The surface covered by this nanobody is a mostly helical face of a NUDIX hydrolase from Actinomycetota, together with a neighboring strand and loop. Nonpolar side chains lie there among acidic and basic ones. All structures and binding effects described here are computed, not measured.

Target sequence: MSAPPDAEVQAAGGVVVRWSDDVLELLLCHRPRYDDWSFPKGKLDAGETHADAARREILEETGLDVELGAALPSVYYRDAKGRSKAVRYWVATVSAGTFVPNPEVDEIRWVPPDEALRLLSYIHDRRLVPAAVEVASVTG

Starting nanobody: DVQLVESGGGLVQPGGSLRLSCAASESILSLNALAWYRQGPGEQRELVAVISDDGFTYYADSVKGRFTISRDNAKNMVYLLMSNLRPEDTAVYYCNRLGYYPWGQGTQVTVSS

Predicted complex (target, then binder):
């Protein structure tokens, strides 16, 4: 069952990256409501582009302003209510801001990609990790 | 640090097969995710395949269905079985931990018509 580009629910988010010495690190968010780890993302507001939604959701959830880089493969799945959902992701880098815990996200972690594969709670997020590594390595 | 040494490259005709090997200087049980990358002539380095210690795999679209990554933890080896090779697969192939730099020497694969 695929979620085509005009899925019922449209969302956007980012794989926020940084280099720490020779190691790429990815930003993961912990959501206390679900006790899970994922990338920051959320639904589009009316009239919003996916790119604008990605920047806004990253800022709302992490407190970080980002610059979007290359687009990553879209993620398609059915949500808990059975609706088709499409999520657009970008690799992103921090331009400003500081994390403050909030009701949606109470912790963030910067982790190497192999730790991200272990920590991410959902298989559809795990597939983004190698894609982000490839994009970040090329632009580096 | 763990050293990873690539081998098994060579000259092969289009449609042929080749198996690359990556030997680790230490146990790879402590390494969660290992990857093959490649860099073709005049091209940027690209990620080809990933394997994690729990069996998660990932393949670039350009190689999906043709390449298979595997690991043998007891022998501290990672393999890339390449099938149905095409001229565009010509590259130096590198093995490393996912997201780590610097790279080793690599192993040359040449697919010539």
């Amino acid at each position: 069952m695929s979620a085509p580009p005009d899925a019922e629910v449209q969302a956007a988010g980012g794989v926020v990256v940084r280099w720490s010495d020779d190691v790429l690190e990815l930003l993961l968010c912990h959501r206390p409501r679900y006790d899970d780890w994922s990338f920051p993302k959320g639904k589009l507001d009316a009239g919003e582009t996916h790119a604008d939604a990605a920047r806004r959701e990253i800022l709302e959830e992490t407190g970080l302003d980002v610059e979007l880089g290359a687009a990553l493969p879209s993620v398609y799945y059915r949500d808990a209510k059975g609706r088709s959902k499409a999520v657009r992701y970008w690799v992103a880098t921090v331009s400003a801001g500081t994390f403050v815990p909030n009701p949606e996200v109470d912790e963030i972690r910067w982790v190497p990609p192999d730790e991200a594969l272990r920590l991410l709670s959902y298989i559809h997020d795990r597939r983004l990790v190698p894609a982000a590594v490839e994009v970040a390595s090329v632009t580096g | 640090d763990v050293q990873l040494v690539e081998s098994g490259g060579g000259l092969v005709q289009p449609g042929g097969s080749l198996r690359l090997s990556c030997a680790a200087s230490e146990s790879i049980l402590s390494l969660n995710a290992l990857a093959w990358y490649r860099q073709g002539p005049g091209e940027q380095r690209e990620l080809v395949a990933v394997i994690s210690d729990d069996g998660f795999t990932y393949y670039a679209d350009s190689v999906k269905g043709r390449f298979t990554i595997s690991r043998d933890n007891a022998k501290n080896m990672v393999y890339l079985l390449m099938s149905n090779l095409r001229p565009e697969d010509t590259a130096v192939y590198y093995c490393n931990r996912l997201g780590y730099y610097p790279w080793g020497q690599g192993t040359q694969v040449t697919v010539s018509s």

Residues are numbered sequentially along each chain, not by an antibody scheme. At the start, the binder's CDR1 lies against target D114 and R118, CDR2 covers the stretch from L117 to P130, and CDR3 reaches from P113 and V133 across to D22, V23 and L24. Mutations are always in the binder, and each mutant is built on and compared with the template, the best design so far.

What happens with D54→Q in CDR2 and L98→V in CDR3?

Prediction: The mutant scores below the template. Binder D54 forms a salt bridge with target R126, whereas neutral glutamine finds no steady partner. The shorter valine keeps leucine's contacts with target P113 and V133 and also touches D114. Binder R45 gains a hydrogen bond to target S137. The lost charge pair is a plausible cause, though neither mutation is tested alone.

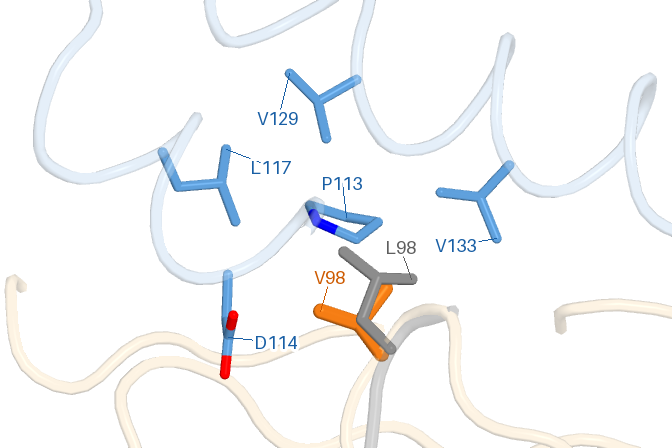
L98→V, with the old side chain gray, the new one orange, and target residues including P113, D114 and V133 blue. Each close-up shows one of several predicted models, with close polar atoms joined by dashes; the discussion ignores those that don't recur across predictions.

How does the binder fare with F56→R in CDR2 and P102→H in CDR3?

Prediction: Binding is computed to be reduced. Binder F56 rests on target L117, I123, R126, R127 and P130. Arginine retains only I123 and brings positive charge close to R126, whose salt bridge with binder D54 disappears. Position 102 only grazes target D22 with either residue, so lost packing and repulsion at 56 are the likelier explanation.

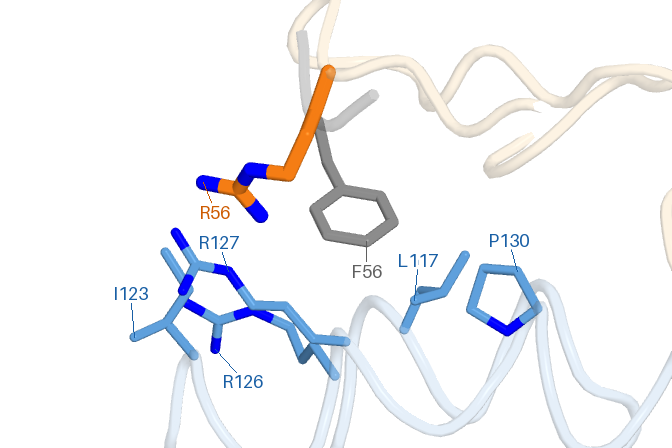
F56→R with target L117, I123, R126, R127 and P130.

What follows from L31→N in CDR1 and Y100→F in CDR3?

Prediction: This pair comes out ahead in the prediction and becomes the template. Binder L31 has no steady contact, while N31 makes a backbone hydrogen bond to target R118. Phenylalanine lies against target V23 as tyrosine does, suggesting that this contact needs no hydroxyl. Meanwhile binder N32 lets go of R118, and V50 of target P130. With such a mixed exchange, neither mutation can claim the gain.

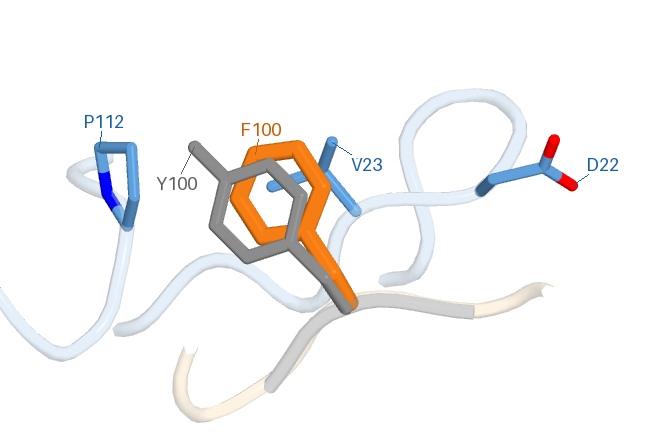
Y100→F with target D22, V23 and P112.

What does Y101→R do in CDR3?

Prediction: It outperforms the template in silico and is carried forward. Tyrosine contributes only a backbone-to-backbone hydrogen bond with target D22. Arginine keeps that bond, adds a salt bridge to D22, hydrogen-bonds to the backbone of D21, and packs against W19 and D22. This single mutation accounts for the gain, probably because a long, positive side chain suits an acidic loop beside a tryptophan.

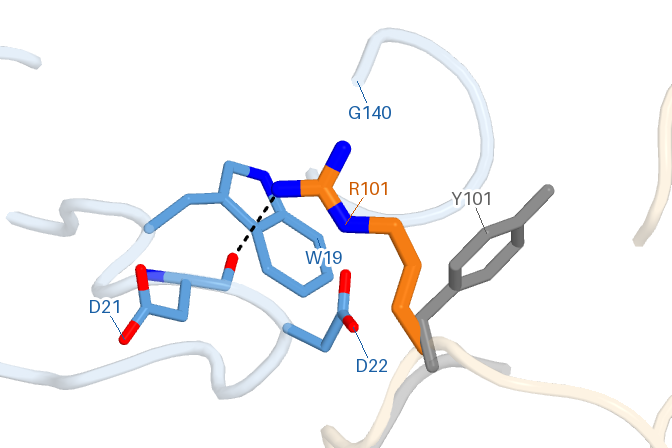
Y101→R with target W19, D21, D22 and G140.

What is the effect of Y58→F in CDR2 with L98→F in CDR3?

Prediction: The combination is computed to be unfavorable. Binder F58 stays on target P130 but lacks the hydrogen bond that Y58 makes to E134 in this template. F98 adds target L117 and V129 to leucine's P113 and V133. Elsewhere, binder N31 loses its bond to R118, N32 leaves D114, and F56 leaves R126. The larger ring may gain its contacts by displacing its neighbors.

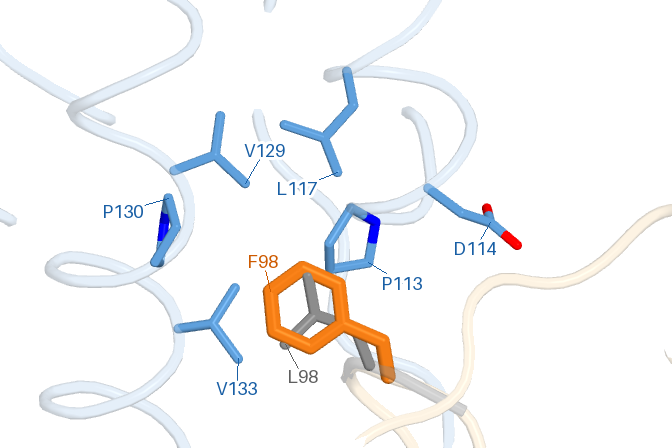
L98→F with target P113, L117, V129 and V133.

How does F100→G in CDR3 compare?

Prediction: It underperforms in silico. Without the ring, packing against target V23 vanishes, and glycine merely brushes W19 and D22. Binder R97 trades its salt bridge with target D114 for a hydrogen bond to the D22 backbone, binder D53 comes near the like-charged D114, and CDR1 loses contacts. The ring seems both to cover V23 and to steady the loop, which glycine would make more flexible.

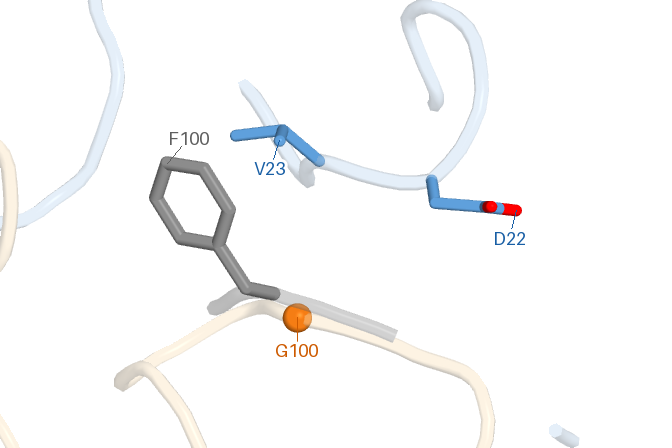
F100→G with target D22 and V23.

What happens when CDR1 takes I28→S and N32→R?

Prediction: Predicted binding is improved, and both mutations enter the template. Position 28 has no steady contact before or after, and R32 only skims target D114 and R118, where N32 packs against D114. These local contacts do not explain the gain. New ones appear farther away: binder V50 meets target P130, F56 meets I123, and R101 hydrogen-bonds to the G140 backbone. The binder may be settling slightly differently.

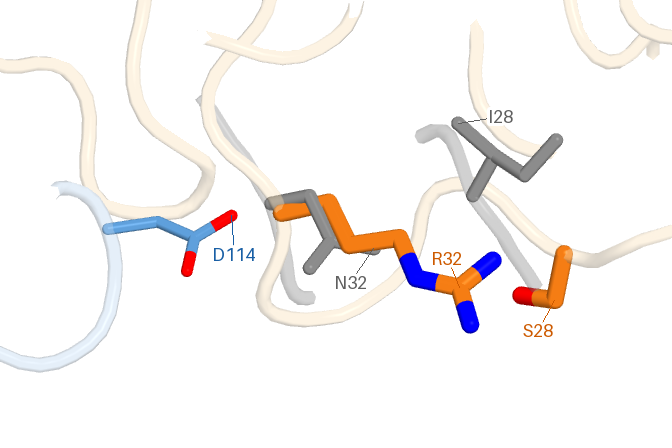
N32→R and I28→S with target D114.

What comes of G99→P and R101→L in CDR3?

Prediction: The mutant scores far below the template, and no reliable binding arrangement emerges. In the template, binder G99 pairs its backbone with target L24, and R101 engages W19, D21, D22 and G140. Proline restricts the backbone and has no amide hydrogen to donate, while leucine cannot form a salt bridge. Either could be responsible.

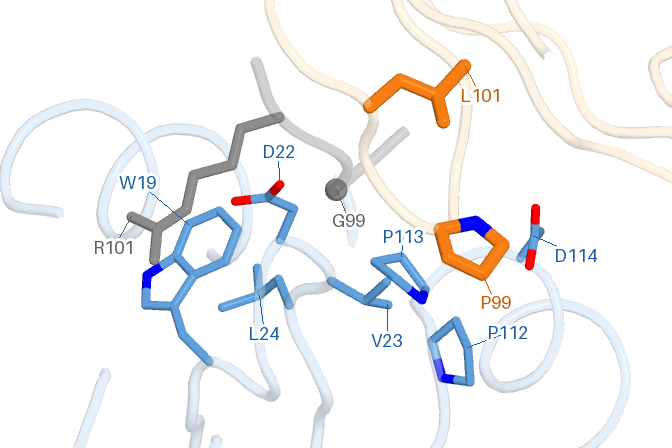
R101→L and G99→P laid onto the template's pose, with target W19, D22, V23 and L24.

How does R32→V in CDR1 fare alongside F56→R in CDR2?

Prediction: This mutant comes out far behind in the prediction. Binder position 32 remains marginal, with valine just reaching target D114. R56 gives up phenylalanine's broad packing for a hydrogen bond to the target L117 backbone and again sits near positive R126. The D54–R126 salt bridge breaks, although binder D53 gains one with target R118. The recurring pattern points toward R56, but valine may add to the loss.

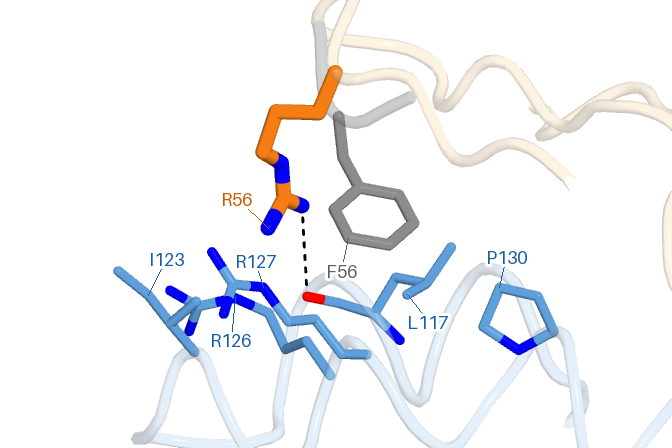
F56→R with target L117, I123, R126, R127 and P130.

What do R97→H and L98→G do in CDR3?

Prediction: They are computed to be strongly unfavorable, and the binder cannot be placed with confidence. In the template, R97 pairs with target D114 and L98 lies against P113 and V133. Histidine is shorter than arginine and mostly uncharged, and glycine has no side chain, so two adjacent anchors are probably removed together.

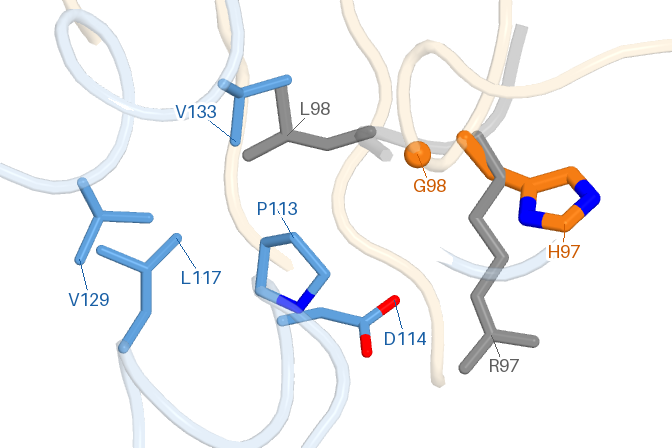
L98→G and R97→H laid onto the template's pose, with target P113, D114 and V133.

What is the effect of R32→M in CDR1?

Prediction: Predicted binding is essentially unchanged, and the template keeps R32. Arginine makes only glancing contact with target D114 and R118, and methionine with D114 alone. Since a neutral side chain does about as well, the earlier gain from I28→S and N32→R is unlikely to rest on arginine's charge.

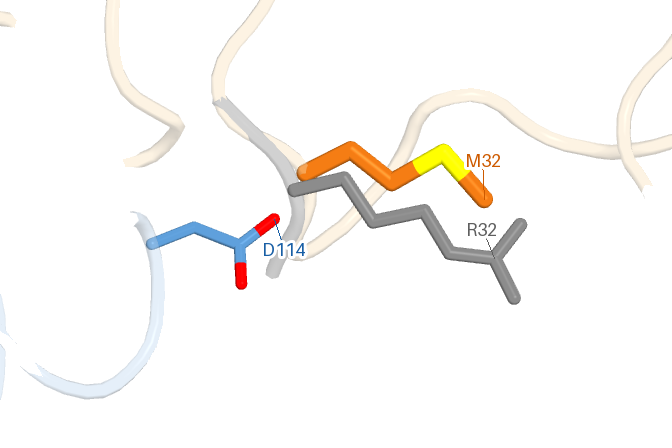
R32→M with target D114.

How do V50→M and Y58→F in CDR2 compare?

Prediction: The mutant scores about level with the template and is not adopted. Binder M50 reaches target L117 as well as P130, and F58 extends from P130 to A131 and E134. However, binder L47 loses a backbone hydrogen bond to E134, and F56 loses I123, so gains and losses may cancel. Tolerance of F58 here hints that L98→F is the costlier part of their earlier pairing.

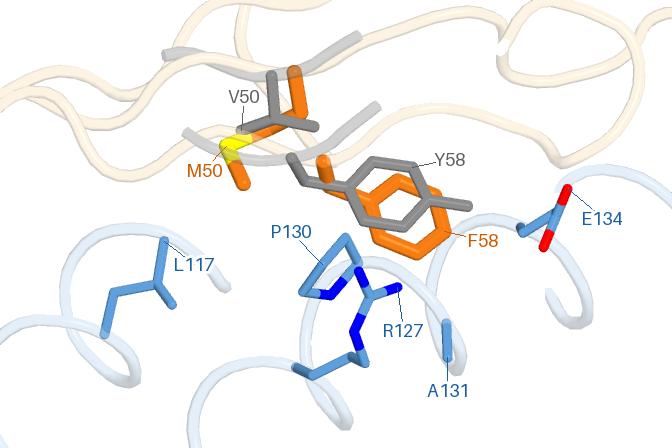
Y58→F and V50→M with target L117, P130, A131 and E134.

What does L98→Y do in CDR3?

Prediction: It underperforms by a wide margin in silico. Like phenylalanine, tyrosine adds target L117 and V129 to leucine's P113 and V133. But binder L47 and V50 both lose target P130, and L47 loses its backbone bond to E134. The ring probably props the surfaces apart, and its hydroxyl is ill suited to nonpolar surroundings. Reaching more target residues need not mean a better fit.

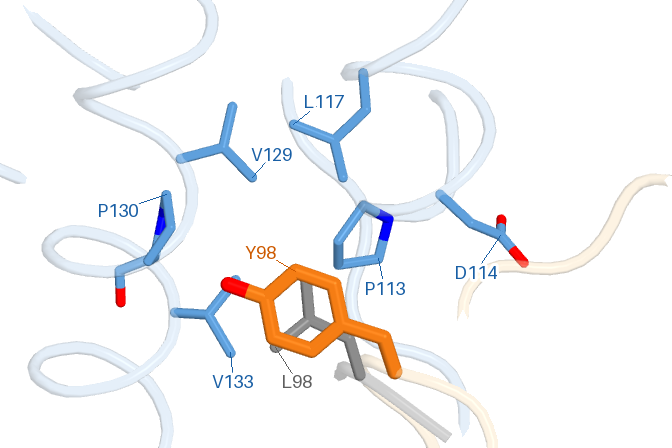
L98→Y with target P113, L117, V129, P130 and V133.

What follows from F100→L and R101→W in CDR3?

Prediction: Predicted binding is greatly reduced. Binder L100 has only slight contact with target D22 and V23, where phenylalanine packs against V23. W101 merely grazes G140, giving up arginine's packing, hydrogen bonds and salt bridge. The backbone bond between binder G99 and target L24 also goes, suggesting that this part of CDR3 peels away.

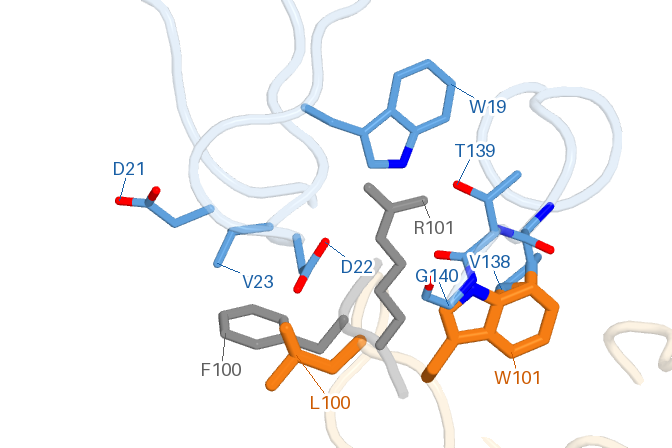
R101→W and F100→L with target W19, D21, D22, V23 and G140.

What happens with F56→M in CDR2 and R101→K in CDR3?

Prediction: The pair scores below the template. Binder M56 holds none of phenylalanine's contacts, and the D54–R126 salt bridge is lost again, while binder D53 pairs with target R118. K101 keeps the packing on target W19 and D22 and the backbone bond to D22, but not the salt bridge or the bonds to D21 and G140. Both mutations preserve general chemical character, so shape probably matters too.

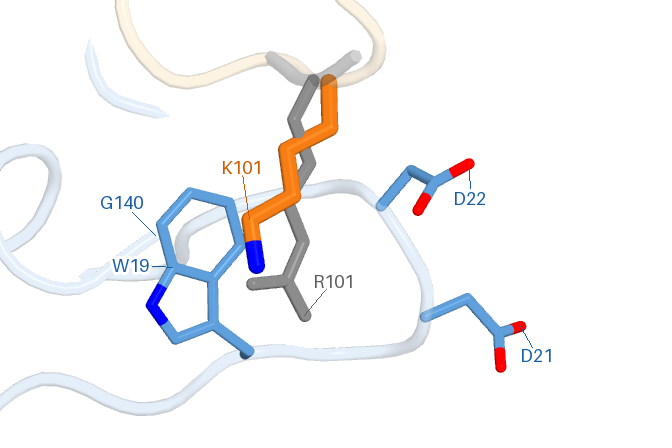
R101→K with target W19, D21, D22 and G140.

The best design overall carries I28→S, L31→N, N32→R, Y100→F and Y101→R. It is predicted to bind far better than the starting nanobody, with a confidently modelled interface.

Final nanobody: DVQLVESGGGLVQPGGSLRLSCAASESSLSNRALAWYRQGPGEQRELVAVISDDGFTYYADSVKGRFTISRDNAKNMVYLLMSNLRPEDTAVYYCNRLGFRPWGQGTQVTVSS

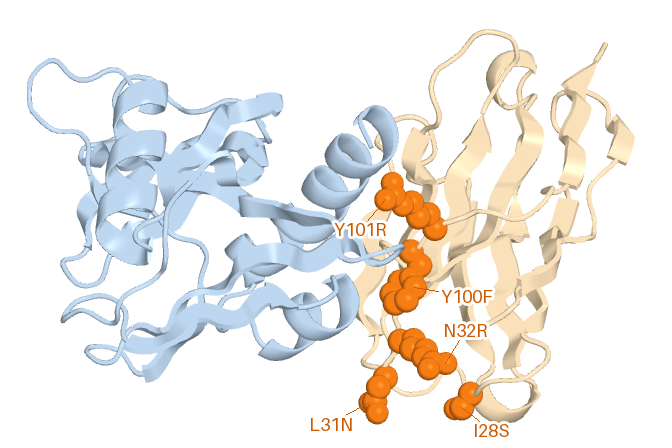
The final complex, with the target pale blue, the binder pale orange, and side chains that differ from the start as orange spheres.

Against this target, the predictions favor nonpolar contacts flanked by matched charges. Binder position 56 is best served by phenylalanine, spread over target L117, I123, R126, R127 and P130. Position 98 suits a medium-sized leucine against P113 and V133, and position 100 an aromatic ring on V23. Around them, the favored arrangement pairs binder D54 with target R126, R97 with D114, and R101 with the acidic loop at D21 and D22, while G99 bonds to the L24 backbone. Support is clearest for the choices at 98, 100 and 101, each of which is mutated alone; the others are inferred from paired mutations. Positions 32, 50 and 58 appear more tolerant.

The predictions argue against positive charge beside target R126, aromatic bulk at binder position 98, glycine at 100, and replacements for R101 that give up its salt bridge and hydrogen bonds.